The target was an inhibitor I9 domain-containing protein from Malassezia, possibly represented here by a single domain.

Target sequence: MQSFVIIFKDGVPDAELDRQAQRVSELGGEIAHRYTASFLRGFSARLPDSLAEQLRQETEGQRHPTIDYIEPDQPMKMQ

Starting minibinder sequence: MSDEEEMKAVLAHLEENVNWIEENVDKEEKREAVESALRLVIMILEKIIKFIAKNGDFSDEVKETAHDLMSRARKVLQ

Structure prediction before any mutation:
């Protein structure tokens, strides 16, 4: 599994962040840190390659309603 | 945790990223990693700077750090 930082659109409510984090966990991911500040909304997670590819493809097609960015977590980690 | 404390923590992590980017920008084997890190850093800094401008009751330390990191990141893009 590889670590990713996932950033959601501005204004996404906490309940939706929680829902997305729970779905990631149910699909085999591991949530590392959550970002719930009003200026930065998202989480970091370790993802199976298949889930990461799915989310990346959905984000590139702009079909994911709430995700703005999904990028691999580089050697230093977002906490 | 307060917004000031959360902002400081995020900025400290971004500074580590910018330091790493500056150390590795000339390494061809790191090119994709540097580009990915730079996209993430600039995206987050844009959100931070807009938030500070709109709701800016943050310390001078926070404001100066955010603008310094953005200036450094933009210089790497050139």
């Amino acid at each position: 599994m590889q670590s990713f930082v996932i950033i959601f659109k501005d204004g996404v409510p906490d309940a939706e962040l929680d829902r997305q984090a729970q779905r990631v966990s149910e699909l085999g991911g591991e949530i590392a840190h959550r970002y719930t500040a009003s200026f930065l909304r998202g989480f970091s997670a370790r993802l199976p390659d298949s889930l990461a590819e799915q989310l990346r493809q959905e984000t590139e097609g702009q079909r994911h309603p709430t995700i703005d960015y999904i990028e691999p977590d580089q050697p230093m980690k977002m906490q | 945790m307060s917004d000031e404390e959360e902002m400081k923590a995020v900025l400290a992590h971004l500074e580590e990223n910018v330091n790493w980017i500056e150390e590795n920008v000339d390494k061809e084997e790191k090119r994709e990693a540097v580009e990915s890190a730079l996209r993430l850093v600039i995206m987050i800094l844009e959100k931070i700077i807009k938030f500070i401008a709109k709701n800016g009751d943050f310390s001078d330390e926070v404001k100066e750090t955010a603008h310094d990191l953005m200036s450094r990141a933009r210089k790497v893009l050139q």

All structures and outcomes below reflect a computational model's assessment of the interface, and none was measured in the laboratory.

The first mutant combined Met7→Gln, Met43→Leu and Phe51→Val in the binder and was predicted to be neutral. In helix 1, Gln7 lay against target Phe39 as the methionine had, and in helix 2, Leu43 retained the contacts with target strand residues Ile7 and Tyr69. The smaller Val51 still reached target Phe39 but no longer Ser38. Elsewhere, binder His13 gained contact with target Gln79, and binder Leu40 with target Tyr69. Most of the original packing survived, which may explain the unchanged prediction. The starting design was kept.

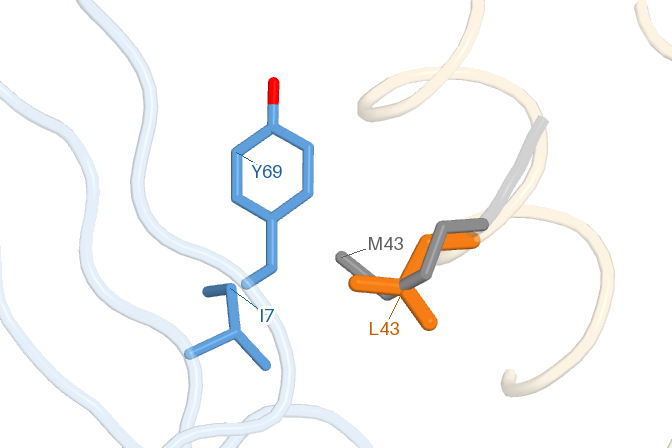
Binder Met43→Leu beside target Ile7 and Tyr69, with the old side chain in gray, the new one in orange and target residues in blue. These views use one predicted model apiece and draw its polar contacts as dashes; the text counts only contacts that most of the models share.

With Val10→Tyr and Met43→Ile, predicted affinity increased. Val10 in helix 1 had rested on target loop residues Phe39 and Leu40, and the larger tyrosine kept both while extending to target Tyr35 and Met78. Ile43 stayed on target Tyr69 but exchanged Ile7 for Glu71. The binder also shifted on the target, bringing its His13, Ala37 and Leu40 against target Gln79, Pro75 and Met76, respectively. An aromatic ring plausibly covered the hydrophobic patch better than valine, although the effects of the two substitutions and the shift could not be separated. This mutant became the best design so far.

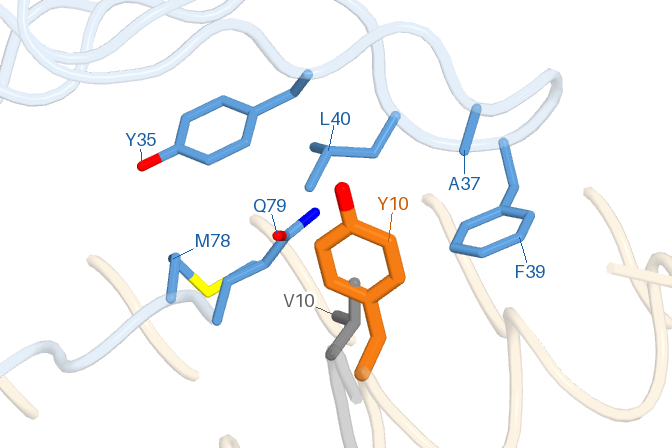
Binder Val10→Tyr with target Tyr35, Ala37, Phe39, Leu40, Met78 and Gln79.

Adding Trp20→Glu, Glu32→Leu and Ala33→Glu was predicted to be beneficial. Trp20 in helix 1 had leaned on target Pro75, whereas Glu20 had no stable partner in this model. In helix 2, position 32 did not engage the target with either side chain. Ala33 had grazed target Gln74 and Pro75, and Glu33 grazed only Gln74. Binder Tyr10 also lost its contact with target Met78. Since contacts were lost rather than gained, they did not explain the improvement. All three substitutions were carried forward.

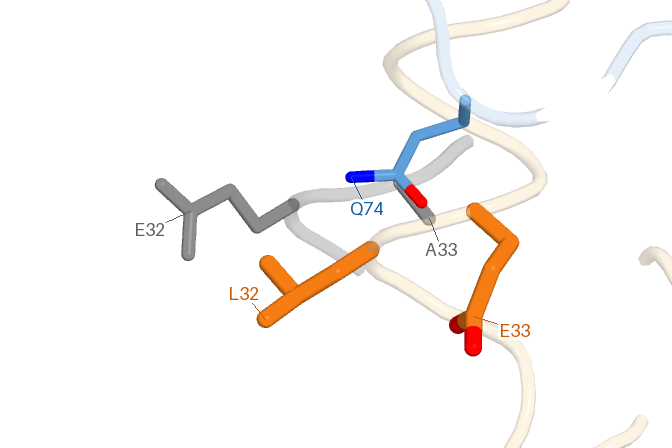
Binder Ala33→Glu and Glu32→Leu, shown with target Gln74.

Lys30→Gln left predicted affinity essentially unchanged. Lys30 in helix 2 had made no lasting contact, and the glutamine only brushed target Met76, Lys77 and Met78. New packing appeared between binder Asn24 and target Met78, binder Val34 and target Met76, and binder Arg39 and target Glu71. These additions brought no evident advantage, and the substitution was not retained.

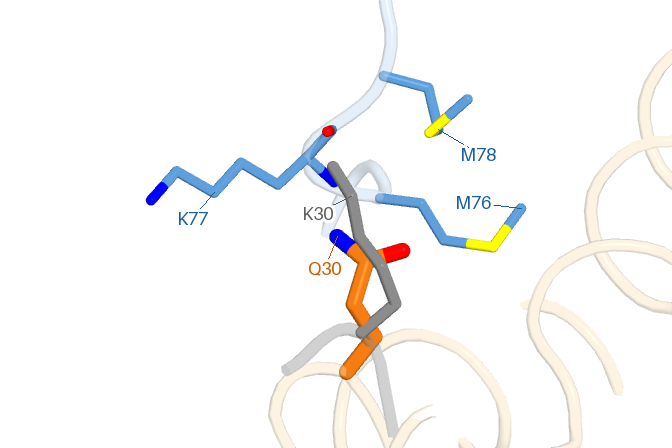
Binder Lys30→Gln near target Met76, Lys77 and Met78.

The predicted effect of Glu33→His with Arg39→Asn was strongly negative. Where Glu33 had only skimmed target Gln74, His33 packed against Gln74 and Met76 and hydrogen-bonded to the backbone of Gln74 and Pro75. Asn39 formed a hydrogen bond to target Glu71, which Arg39 had touched only lightly. The closer contacts therefore did not account for the result. Removing a positive charge near target Glu71 may have been costly, as may replacing the glutamate at binder position 33, but neither change was tested alone. The mutant was discarded.

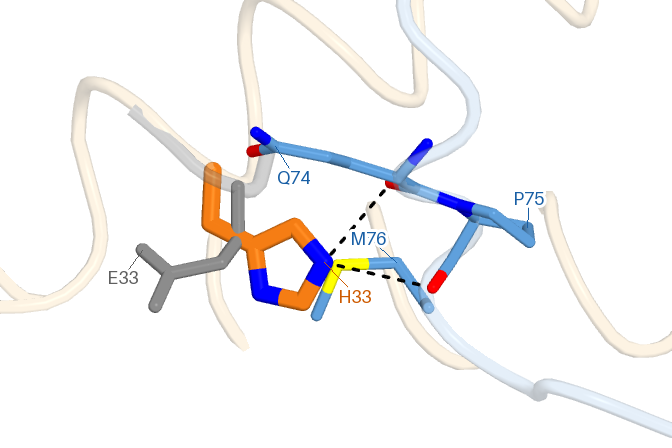
Binder Glu33→His with target Gln74, Pro75 and Met76.

Predicted affinity was higher for the Met7→Leu mutant than for the best design so far. Both side chains sat against target Phe39, and the only other change was the loss of packing between binder Lys47 and target Ile7. Leucine is less flexible than methionine and well suited to a helix, so it may have offered the aromatic ring a better-defined hydrophobic surface, though the contacts alone did not show this. Leu7 was kept.

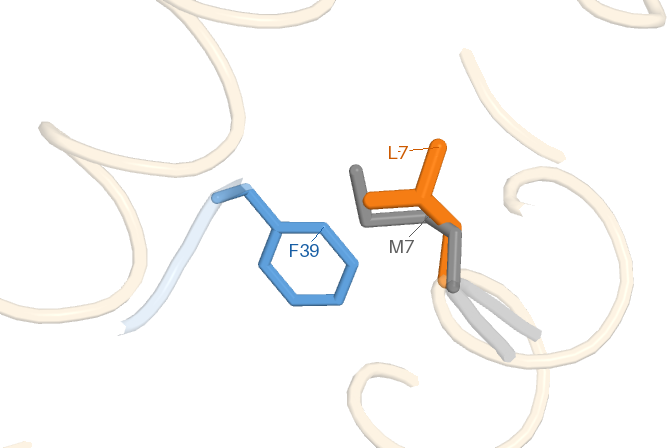
Binder Met7→Leu beside target Phe39.

Ser36→Asn, in helix 2, was predicted to be advantageous. The serine had hydrogen-bonded to the backbone of target Pro72, while the asparagine instead packed against Pro72 and Gln74. Binder Asn17 gained a hydrogen bond to the backbone of target Met76, binder Asn24 met the same methionine, and binder Glu33 settled against target Gln74. Binder Ile44 lost contact with target Met78. The slightly longer polar side chain may have helped the target loop around Gln74 and Met76 to sit against both helices. This mutant became the best design so far.

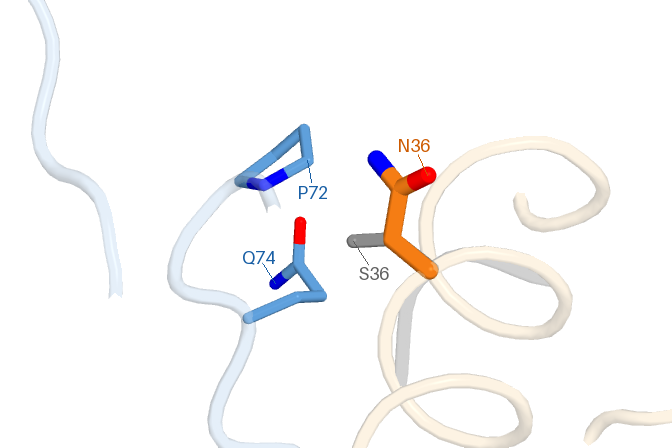
Binder Ser36→Asn with target Pro72 and Gln74.

The charge reversal Glu35→Lys was predicted to be tolerated. Although adjacent to Asn36 in helix 2, this position had no persistent contact with the target as either residue, which probably made its charge unimportant to the interface. Glu35 was retained.

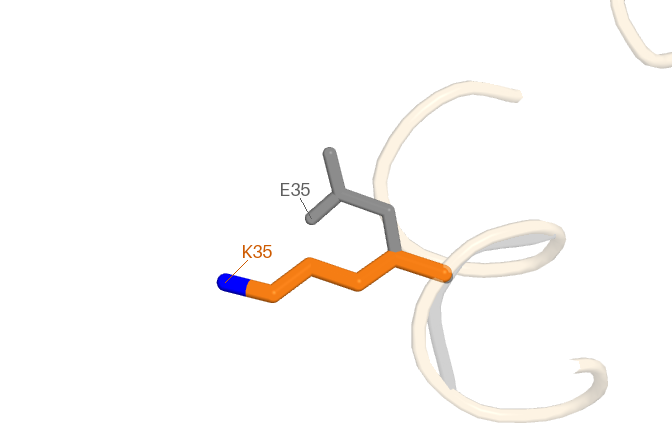
Binder Glu35→Lys, with no target residue close enough to be drawn.

A mutant carrying Ser2→Thr, Lys50→Arg and Glu64→Asp had about the same predicted affinity as the best design so far. Position 2, near the binder's N terminus, and position 64, in helix 3, stayed clear of the interface. Arg50 did not keep the salt bridge that Lys50 had made with target Asp10, while binder Lys47 gained a hydrogen bond to the backbone of target Phe8. Either the bridge contributed little or the new bond offset its loss. None of the substitutions was adopted.

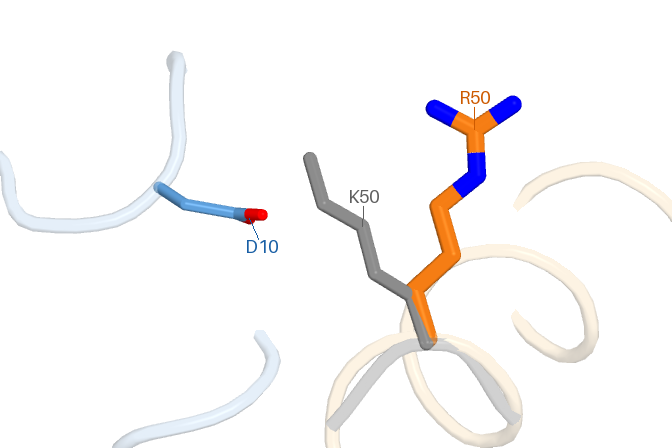
Binder Lys50→Arg, shown with target Asp10.

Glu16→Val together with Lys30→Gln was predicted to be neutral. Glu16 in helix 1 had lain against target Lys77, a contact that the shorter valine did not maintain. Position 30 had no stable target partner before or after. The contact with Lys77 thus appeared dispensable despite the complementary charges, and the design was left as it was.

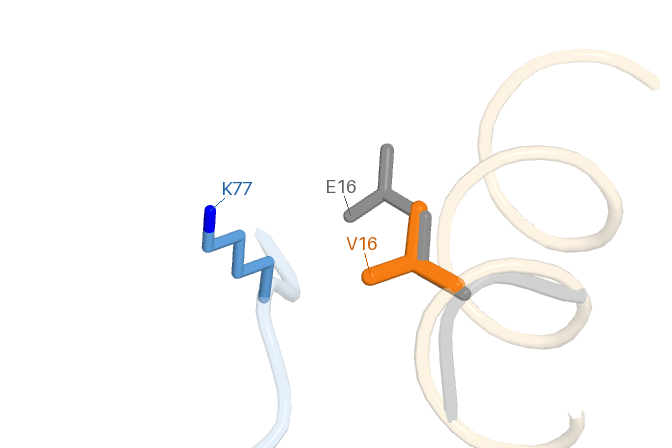
Binder Glu16→Val, shown with target Lys77.

Glu23→Ala had no appreciable predicted effect. Neither side chain at this helix 1 position engaged the target, so removing the carboxylate presumably cost the interface nothing. The substitution was not carried forward.

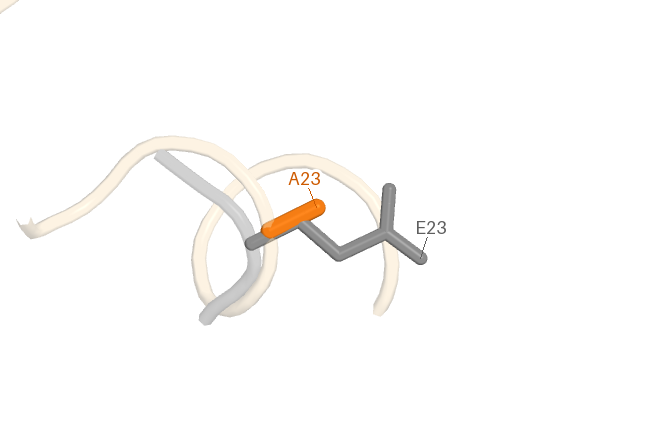
Binder Glu23→Ala, with no target residue near enough to appear.

Predicted affinity also held level with Glu16→Ser. Like valine, serine gave up the contact with target Lys77, and binder Asn24 additionally lost its packing against target Met76. This single substitution supported the inference that position 16 needed neither a long side chain nor a negative charge. Glu16 remained in place.

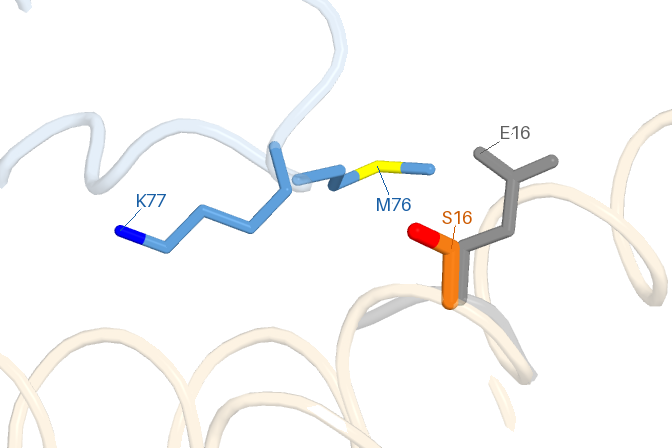
Binder Glu16→Ser with target Met76 and Lys77.

The combination of Ala9→Ile, Glu28→Pro and Ala53→Glu was predicted to be tolerated. None of these positions, the first in helix 1 and the others in helix 2, held a contact with the target in either design. Elsewhere, the hydrogen bond from binder Asn17 to target Met76 and the salt bridge from binder Lys50 to target Asp10 disappeared, while binder Lys47 bonded to the backbone of target Phe8. Proline may have been accommodated because position 28 lay near the start of its helix, where a backbone NH is less needed. The mutant was set aside.

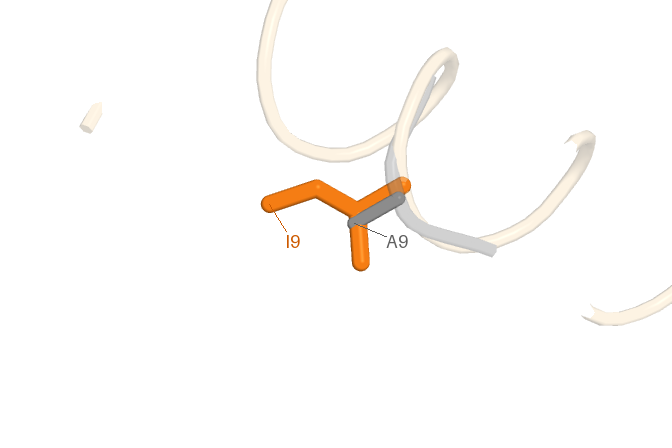
Binder Ala9→Ile, with no target residue within drawing range.

For Ser2→Thr with His67→Asn, the predicted effect was negligible. Both the N-terminal position and the helix 3 position lacked steady contact with the target before and after substitution, consistent with the outcome. Neither change was kept.

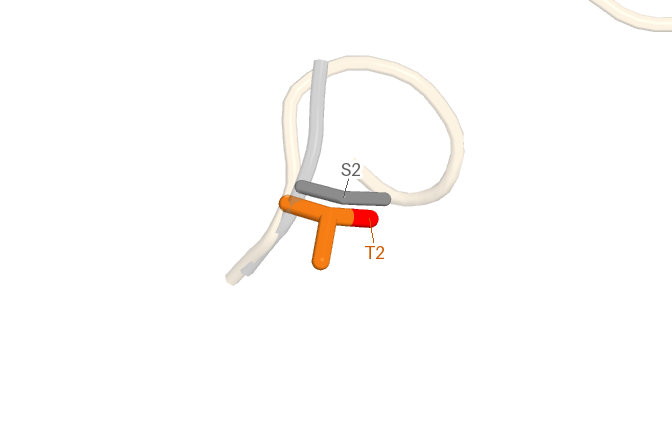
Binder Ser2→Thr, with no target residue close enough to be shown.

Predicted affinity decreased sharply with Glu33→Pro, Ala37→Arg and Lys75→Ala. Glu33 had packed against target Gln74, which the proline only grazed. Arg37 kept the alanine's contacts with target Gln74 and Met76 and added a hydrogen bond to the backbone of target Pro75. Binder position 75, in helix 3, remained outside the interface. Meanwhile, target Met76 lost its hydrogen bond with binder Asn17 and its packing with binder Glu20 and Ile21, while binder Tyr10 gained contact with target Met78, and binder His13 with target Lys77 and Met78. A proline within helix 2 could have distorted it, and the bulky arginine could have pushed the target loop away from helix 1, but the individual effects were not resolved. The mutant was rejected.

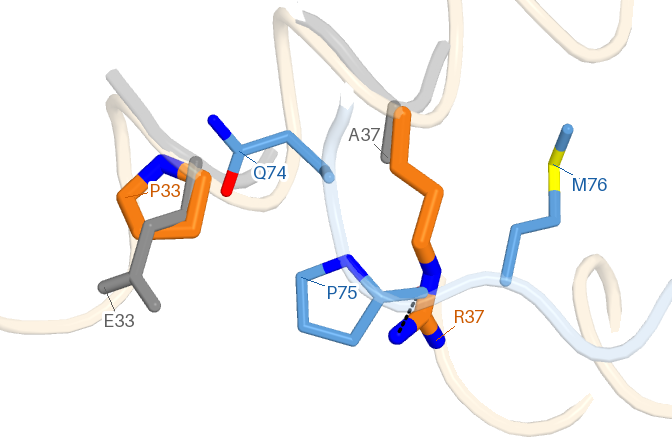
Binder Ala37→Arg and Glu33→Pro with target Gln74, Pro75 and Met76.

Phe58→Gln was predicted to be neutral. This residue lay in a binder loop and had no lasting target contact in either form, so the exchange of an aromatic ring for a polar amide probably mattered little to the interface. Phe58 was retained.

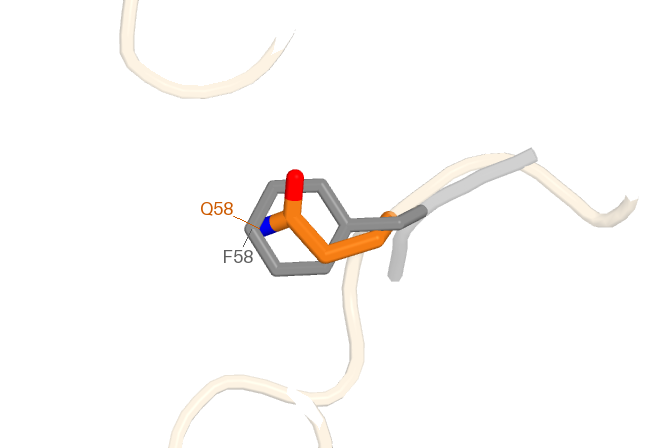
Binder Phe58→Gln, with no target residue near enough to be drawn.

Glu20→Trp, which restored the starting residue, was predicted to be deleterious. In the best design so far, Glu20 had come to rest against target Met76, whereas the tryptophan found no stable partner. Binder Ile21 and Asn24 also lost their packing with Met76, and binder Asn17 lost its hydrogen bond to that residue's backbone. The large indole may have prevented the target loop from lying closely along helix 1. This suggested that Trp20→Glu had contributed to the earlier gain of the triple mutant, although the surrounding sequence had since changed. Glu20 was kept.

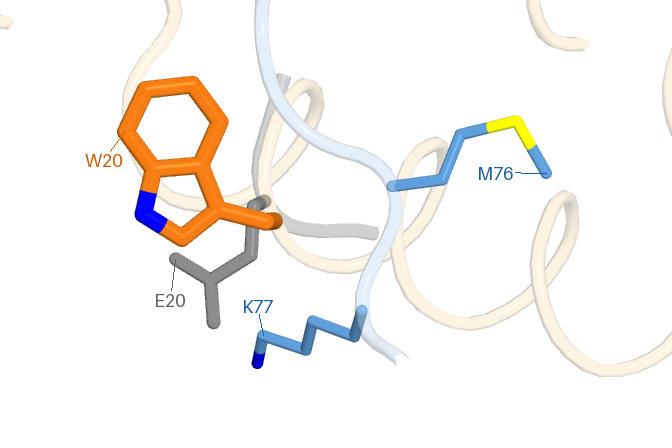
Binder Glu20→Trp with target Met76 and Lys77.

The best design overall was the one obtained on adding Ser36→Asn, and it also carried Met7→Leu, Val10→Tyr, Trp20→Glu, Glu32→Leu, Ala33→Glu and Met43→Ile. Its predicted affinity was much higher than that of the starting design, and its interface was modelled with confidence.

Final minibinder sequence: MSDEEELKAYLAHLEENVNEIEENVDKEEKRLEVENALRLVIIILEKIIKFIAKNGDFSDEVKETAHDLMSRARKVLQ

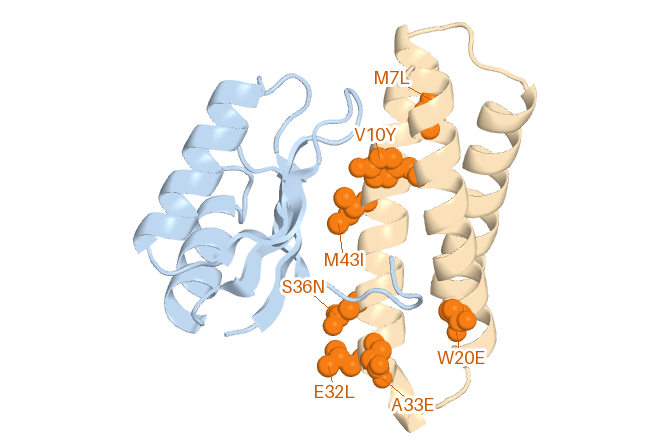
The final complex, with the target in pale blue, the binder in pale orange and side chains that differ from the starting design as orange spheres.

Taken together, the predictions favored a binder that covered target Phe39 and Leu40 with hydrophobic and aromatic side chains, supplied by binder Leu7, Tyr10, Ile44, Ile48 and Phe51. Leucine was preferred to methionine at position 7 in a direct comparison, while Tyr10 was favored jointly with Ile43. Binder Leu40 and Ile43 provided aliphatic packing on the target strands at Val5, Tyr69 and Glu71. Basic side chains met the nearby acidic residues, with binder Arg39 paired to target Glu71 and binder Lys47 to target Asp10 and Asp68. The salt bridge from binder Lys50 appeared replaceable.

Along the target segment from Pro72 to Met76, the predictions favored asparagine over serine at binder position 36 and glutamate over tryptophan at position 20. Binder Asn17, Ile21 and Asn24 also gathered around target Met76, and binder Glu33 and the small Ala37 lay against target Gln74. The changes to avoid all involved this part of the interface: tryptophan at position 20, His33 combined with Asn39, and Pro33 combined with Arg37. The latter two mutants fared poorly in the predictions even though they added hydrogen bonds. Changes at position 16, or confined to positions away from the interface, offered no predicted gain.